Editing an antibody Fv against an archaeal PRC-barrel protein

Target, an archaeal PRC-barrel domain-containing protein (possibly a single domain of it): MLEEASELMGLQVYTSAGIYLGNVTNLVIDIDKKKVEGLFINETNPLLVEESKAVSVPFRWIQSIGDIIILRYFPKRVSSKKPAAKI

Starting Fv, heavy chain (HC) and light chain (LC) variable domains: VH: EVQLVESGGGLVQPGGSLRLSCAASGFNISKYYMNWVRQAPGKGLEWVSYIELVLGITYYADSVKGRFTISRDNAKNSLYLQMNSLRAEDTAVYYCAREMEPVEDRPPGLTLEYWGQGTLVTVSS VL: DIVMTQSPLSLPVTPGEPASISCRSSQSLLDSNGYEYLDWYLQKPGQSPQLLIYLVSNRLSGVPDRFSGSGSGTDFTLKISRVEAEDVGVYYCMQSYDLLTFGQGTRLEIK

The starting Fv sat on a site that included the target's helical Phe59, Arg60 and Trp61 and its loop residues Arg72 and Tyr73. CDR-H2 lay against Phe59, Met1 and the stretch from Ile62 to Ile65, while CDR-H3 covered Arg60, Trp61, Arg72 and Tyr73 and reached Lys76. The light chain also met Arg60, Trp61 and Tyr73, along with Lys33 and Lys35.

Numbering is sequential along each chain, and residues without an HC or LC label belong to the target. All structures and outcomes here are a model's predictions, plausible but never checked by experiment.

Trial 1. The edits were HC Pro107Asp/LC Leu99Pro. HC Pro107 had packed against Tyr73, and LC Leu99 had only grazed Arg60. The pair came out behind the starting design in the prediction, and the start remained the running best. HC Asp107 formed a salt bridge with Arg60 and a hydrogen bond to Trp61, while LC Pro99 made no lasting contact. Next door, HC Pro108 lost its packing on Arg60, Trp61 and Arg72. The new polar bonds may not have repaid that loss, though either edit could have been responsible.

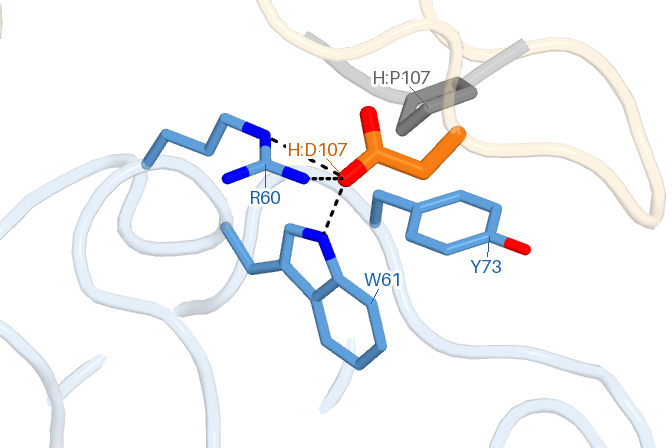
HC Pro107Asp beside Arg60, Trp61 and Tyr73, with the old side chain gray, the new one orange and target residues blue. These views use one predicted model apiece and draw its polar contacts as dashes; the discussion ignores those that don't recur across predictions.

Trial 2. HC Arg106Phe replaced a CDR-H3 residue that had brushed Tyr73. Predicted affinity increased, and this design became the running best. The phenylalanine made no more contact than the arginine had. However, HC Glu104 gained a salt bridge with Lys76 and gave up its backbone hydrogen bond to Tyr73, while HC Pro108 came off Arg60. The benefit was probably indirect, perhaps from a resettled loop or from removing a positive charge near a basic surface.

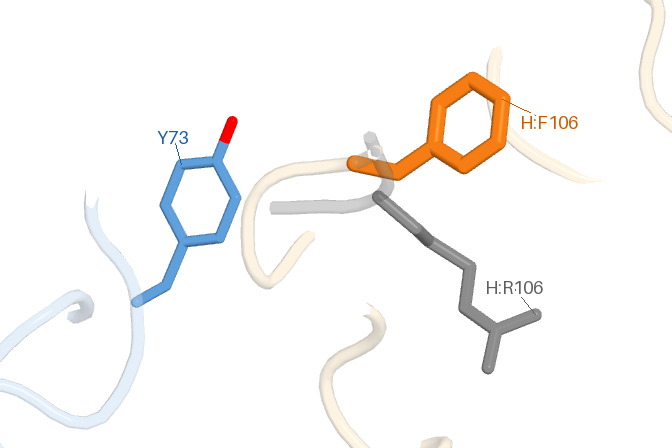
HC Arg106Phe near Tyr73.

Trial 3. HC Lys31Glu/HC Asp105Ala/LC Asn33Gln were made together. HC Lys31 had lightly touched Gln63 and Arg72, HC Asp105 had grazed Tyr73, and LC Asn33 had packed against Trp61. Computed binding went down, so the edits were dropped. HC Glu31 made a backbone hydrogen bond to Arg72, HC Ala105 had no stable contact, and LC Gln33 left Trp61 for Ile87. In CDR-H2, HC Leu53 and HC Val54 lost their packing on Gln63, and the former also left Arg72. Loosening these contacts may have outweighed the new bond, but no single edit could be blamed.

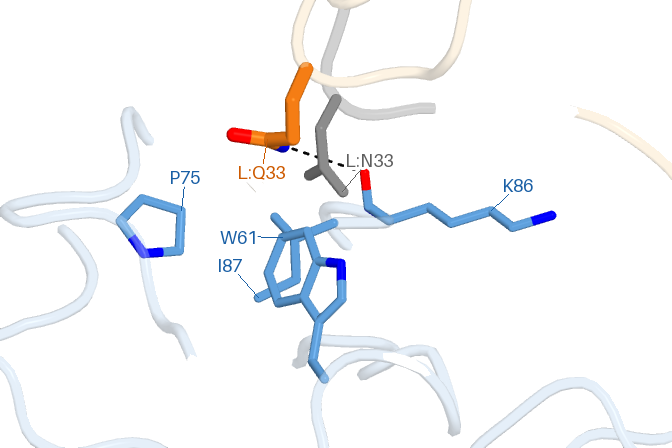
LC Asn33Gln with Trp61, Pro75, Lys86 and Ile87.

Trial 4. HC Tyr33Phe removed the hydroxyl from a CDR-H1 ring that had packed against Arg60 and Arg72. The modelled interface deteriorated sharply, and the tyrosine stayed. HC Phe33 kept Arg60 but lost Arg72, even as LC Tyr37 picked up packing and a hydrogen bond with Arg60. Since this was the only edit, the hydroxyl evidently mattered. It may have supplied the reach and polarity needed to sit against Arg72.

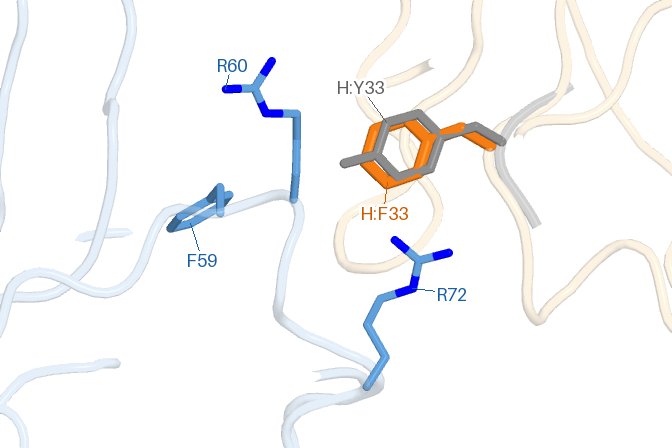
HC Tyr33Phe with Phe59, Arg60 and Arg72.

Trial 5. HC Thr111Asp altered a CDR-H3 position that had no consistent contact with the target. The prediction was essentially unchanged, as was the running best. The aspartate did not reach the target either, and HC Pro102 lost its packing on Arg72 at no evident cost. A negative charge apparently offered little when it had no basic partner within reach.

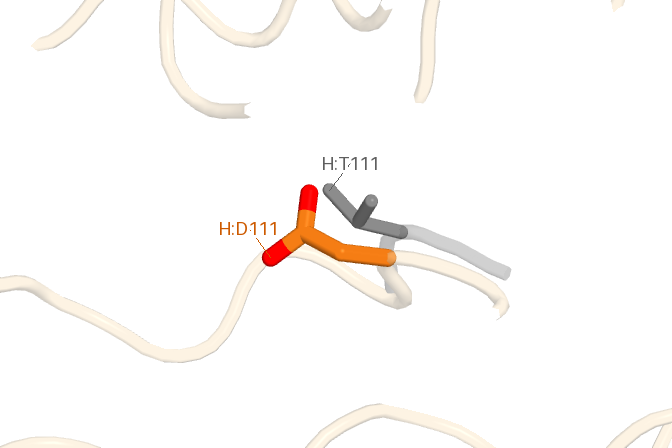
HC Thr111Asp, with no target residue near enough to be drawn.

Trial 6. Both edits, HC Asp105Phe/HC Leu110Lys, lay in CDR-H3. HC Asp105 had skimmed Tyr73, and HC Leu110 had packed against Arg60. This variant was predicted to bind far more weakly and was discarded. The model could not place it on the target with confidence, so no new contacts could be read. A lysine beside Arg60 would plausibly be repelled, although the phenylalanine might also have disturbed the loop.

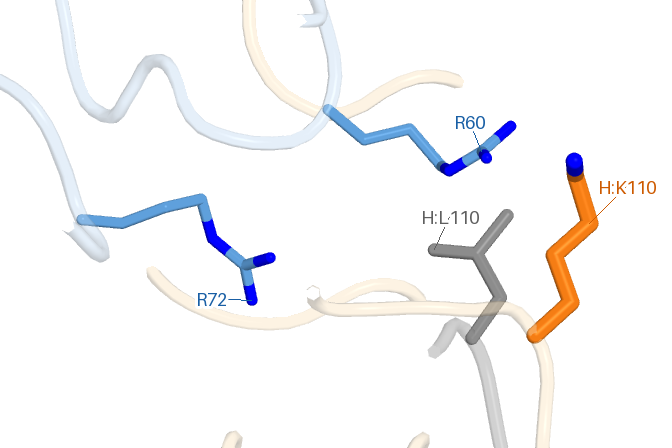
HC Leu110Lys with Arg60 and Arg72.

Trial 7. The edits were HC Ile57Gln/LC Val56Leu. HC Ile57, in CDR-H2, had rested on Met1, while LC Val56, in CDR-L2, had stood clear of the target. The modelled interface improved, and both edits entered the running best. HC Gln57 kept Met1, packed against Val36 and hydrogen-bonded to the Val36 backbone. Nearby, HC Leu55 reached Val36 and HC Thr58 gained a backbone hydrogen bond to Lys35, although LC Asp98 lost its salt bridge with Lys33. An amide can bond to a strand's backbone as isoleucine's side chain cannot. With LC Leu56 still out of contact, the glutamine was the likelier cause, though it was not tested alone.

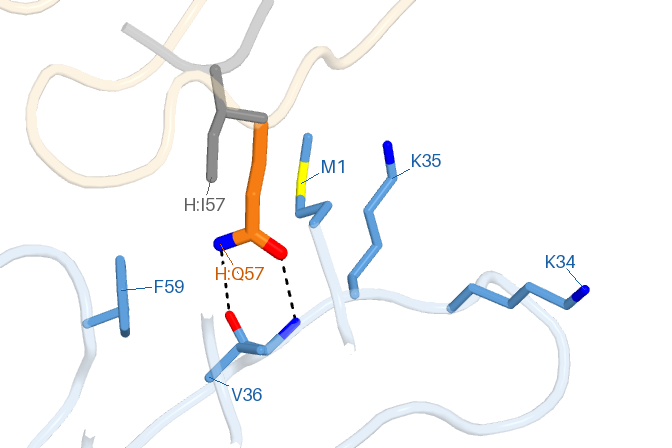
HC Ile57Gln with Met1, Lys34, Lys35, Val36 and Phe59.

Trial 8. HC Phe106Asn/HC Leu110Met changed one residue that had barely met Tyr73 and another that had packed against Arg60. Predicted affinity decreased, and neither edit was kept. HC Asn106 remained marginal, and HC Met110 only grazed Arg60. HC Gln57 gained packing on Lys35, but HC Leu53 left Gln63 and HC Val54 left Phe59. Flexible methionine may have supported Arg60 less well than branched leucine, though losing the phenylalanine could also have contributed.

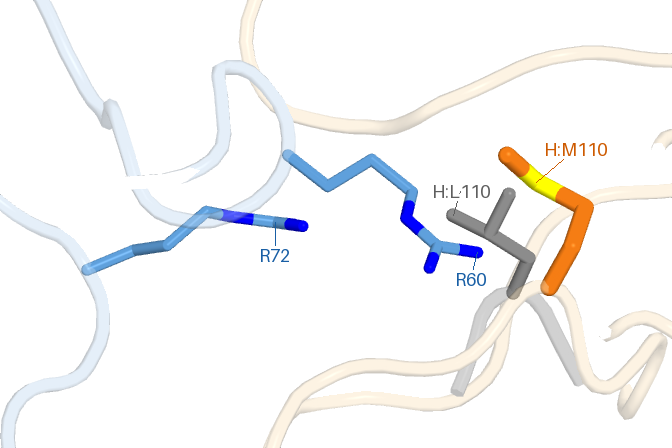
HC Leu110Met with Arg60 and Arg72.

Trial 9. LC Asn33Ile/LC Asp98His/LC Leu99Thr changed CDR-L1 and CDR-L3. By this point LC Asn33 only brushed Trp61 and Ile87, and the other two only brushed Arg60. The variant came out ahead in the prediction and took over as the running best. LC Ile33 packed against Trp61, Tyr73 and Pro75, whereas LC His98 and LC Thr99 stayed at the fringe of the interface. A branched hydrophobic side chain suits that cluster of rings and may explain the gain, but the three edits were never separated.

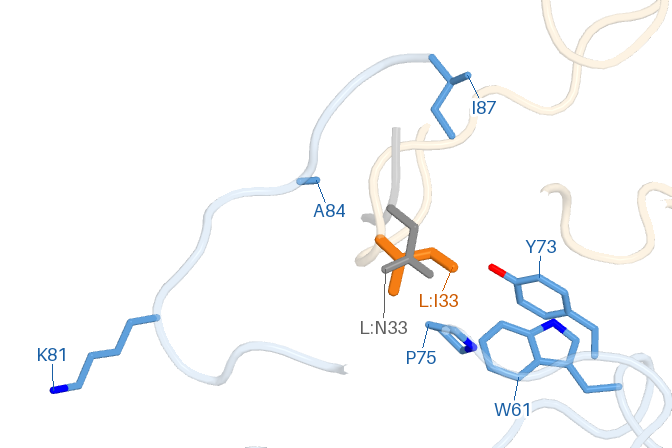
LC Asn33Ile with Trp61, Tyr73, Pro75, Lys81, Ala84 and Ile87.

Trial 10. Next came HC Thr58Leu/LC Ile33Arg/LC Gly34Ala. HC Thr58 had made a backbone hydrogen bond to Lys35, LC Ile33 had lain against Trp61, Tyr73 and Pro75, and LC Gly34 had made no steady contact. Computed binding held about level, and the running best stood. HC Leu58 preserved the bond, as a main-chain interaction would allow. LC Arg33 retained only Pro75, and LC Ala34 stayed off the target. HC Tyr33 and LC Tyr97 lost contacts with Arg60, while the heavy chain gained others at Gln63, Ser64 and Lys35. These changes may have cancelled out, so isoleucine at LC 33 did not look indispensable.

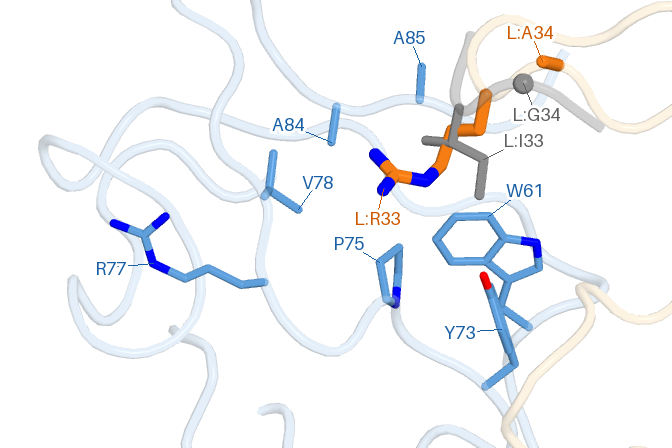
LC Ile33Arg/LC Gly34Ala with target residues including Trp61, Tyr73 and Pro75.

Trial 11. The edits were HC Gln57Ile/LC Ser96Gln. HC Gln57 had packed against Met1 and Val36 and bonded to the Val36 backbone, and LC Ser96 had made a backbone hydrogen bond to Arg60. Predicted affinity fell steeply, and the pair was rejected. The Fv shifted on the target, leaving HC Ile57 on Met1 and Phe59 and LC Gln96 scarcely touching Arg60. HC Tyr59 took up a bond to the Val36 backbone and HC Asp62 paired with Lys33, but packing was lost at Phe59, Arg72 and Tyr73 elsewhere in the binder. Giving up both original hydrogen bonds probably unsettled the pose.

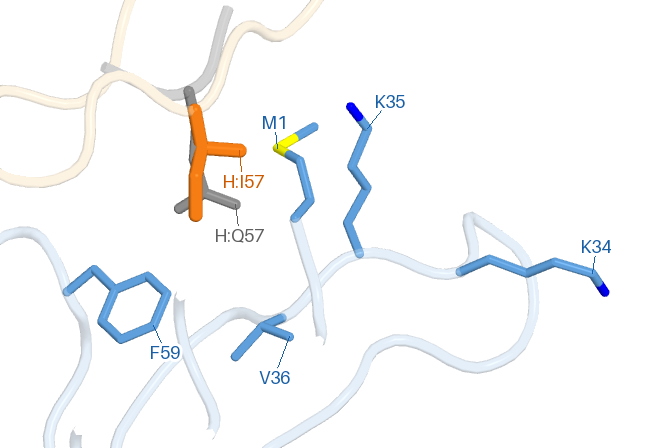
HC Gln57Ile with Met1, Lys34, Lys35, Val36 and Phe59.

Trial 12. HC Lys31Arg/HC Tyr33Val both fell in CDR-H1. The lysine had grazed Gln63, and the tyrosine had packed against Arg60 and Arg72. The design was predicted to bind more weakly and was set aside. HC Arg31 made only glancing contacts, and HC Val33 barely reached Arg72. CDR-H2 gained some packing, but HC Pro102 came off Arg72 and LC Tyr97 lost its backbone bond to Arg60. As in trial 4, a replacement for the tyrosine apparently failed to span both arginines. The contacts did not explain why this drop was the smaller one.

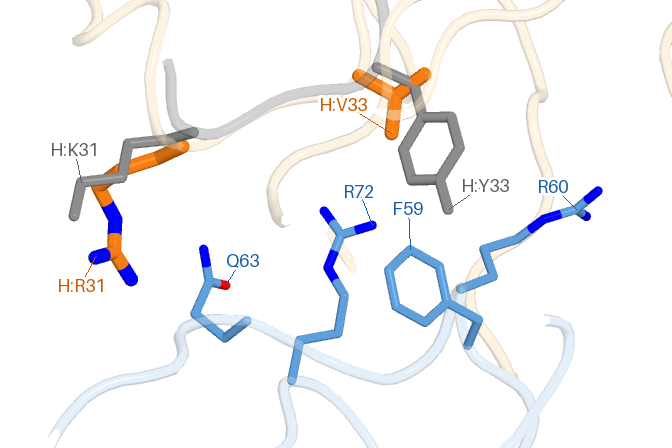
HC Lys31Arg/HC Tyr33Val with Phe59, Arg60, Gln63 and Arg72.

Trial 13. HC Asp105Ile was made alone, at a position that had just touched Tyr73. Computed binding went down, and the aspartate was retained. The isoleucine touched Tyr73 just as lightly, so the contacts offered no explanation. Aspartate may have favored the loop's shape or complemented the target's positive charge, which would also fit the alanine and phenylalanine variants of trials 3 and 6.

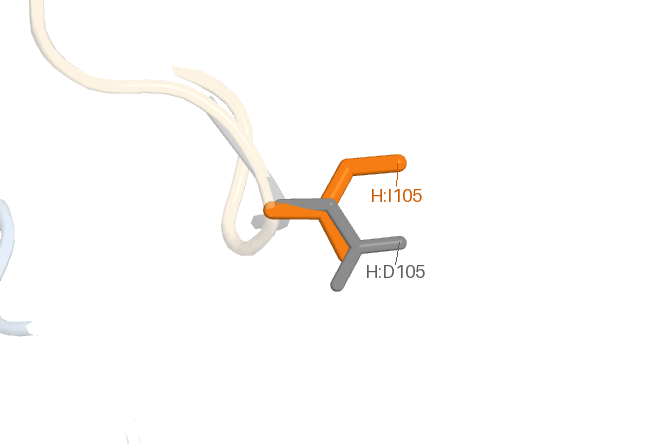
HC Asp105Ile, with no target residue close enough to appear.

Trial 14. The edits were HC Gln57Leu/HC Glu104Asp. The glutamine had held Met1 and Val36, including the backbone hydrogen bond, and the glutamate had formed a salt bridge with Lys76. The variant came out far behind in the prediction and was not carried forward. The pose moved again: HC Leu57 lay on Met1 and Phe59, and HC Thr58 lost its bond to Lys35. The shorter HC Asp104 no longer reached Lys76 and merely brushed Tyr73. Contacts around Arg60 and Arg72 were reshuffled. The echo of trial 11 suggested that a purely hydrophobic residue at HC 57 could not anchor the strand, though the lost salt bridge may have shared the blame.

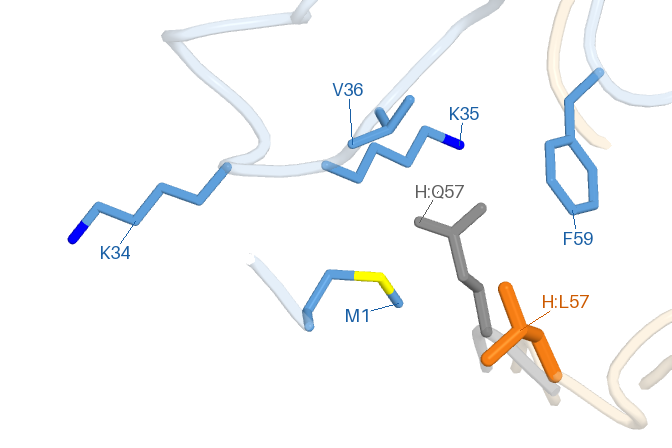
HC Gln57Leu with Met1, Lys34, Lys35, Val36 and Phe59.

Trial 15. HC Glu99Tyr/LC Ser32Leu/LC Gly34Pro were combined. HC Glu99 had formed a salt bridge with Arg72, and neither CDR-L1 residue had been in steady contact. The modelled interface deteriorated greatly, leaving the running best in place. HC Tyr99 and LC Pro34 found no stable partner, while LC Leu32 packed against Ala84 and Ala85. LC Asp31 gained a salt bridge with Arg60, but HC Leu110 and LC Ser96 lost their hold on that arginine, and HC Tyr33 left Arg72. Removing the countercharge of Arg72 was a likely cause, although the proline may also have distorted CDR-L1.

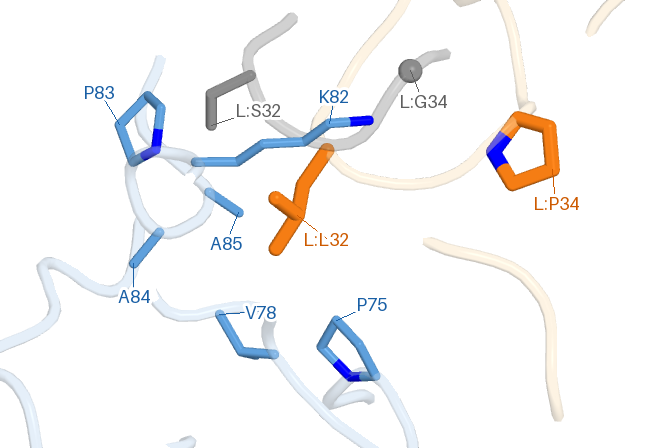
LC Ser32Leu/LC Gly34Pro with target residues including Pro75, Ala84 and Ala85.

The best design overall was that of trial 9, carrying HC Ile57Gln/HC Arg106Phe and LC Asn33Ile/LC Val56Leu/LC Asp98His/LC Leu99Thr. It was predicted to bind much more tightly than the start, with a confidently modelled interface.

Final Fv: VH: EVQLVESGGGLVQPGGSLRLSCAASGFNISKYYMNWVRQAPGKGLEWVSYIELVLGQTYYADSVKGRFTISRDNAKNSLYLQMNSLRAEDTAVYYCAREMEPVEDFPPGLTLEYWGQGTLVTVSS VL: DIVMTQSPLSLPVTPGEPASISCRSSQSLLDSIGYEYLDWYLQKPGQSPQLLIYLLSNRLSGVPDRFSGSGSGTDFTLKISRVEAEDVGVYYCMQSYHTLTFGQGTRLEIK

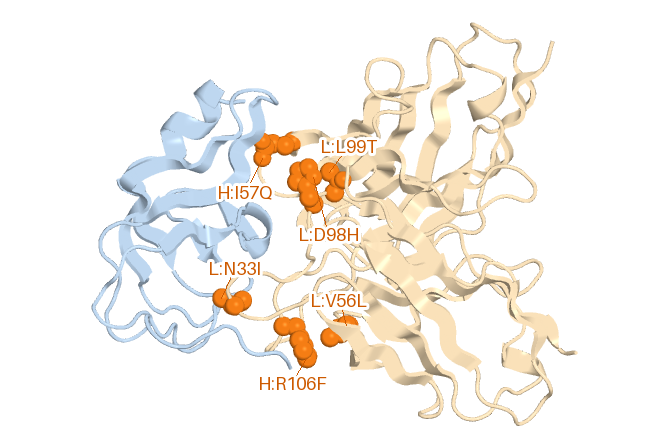
The whole final complex, with the target pale blue, the binder pale orange and side chains that differ from the start as orange spheres.

The predictions favored a binder that enclosed Arg60 and Arg72. That meant tyrosine at HC 33 against both, glutamate at HC 99 paired with Arg72, leucine at HC 110 against Arg60, and backbone hydrogen bonds to Arg60 from LC Ser96 and LC Tyr97. Around Trp61 and Tyr73 they favored nonpolar packing from HC Pro107, HC Pro108 and, less strictly, LC Ile33. CDR-H2 did best with HC Val54 and HC Leu55 on Phe59 and a glutamine at HC 57 bonding to the Val36 backbone. In CDR-H3, the preferred residues were a glutamate at HC 104 long enough to reach Lys76, aspartate at HC 105 and phenylalanine over arginine at HC 106.

The predictions argued against removing the hydroxyl of HC Tyr33 or making HC 105 hydrophobic. Less certainly, since these edits came in combinations, they disfavored a positive charge beside Arg60, loss of the acid facing Arg72 and a purely hydrophobic HC 57. New salt bridges or peripheral packing did not rescue designs that had loosened the central contacts.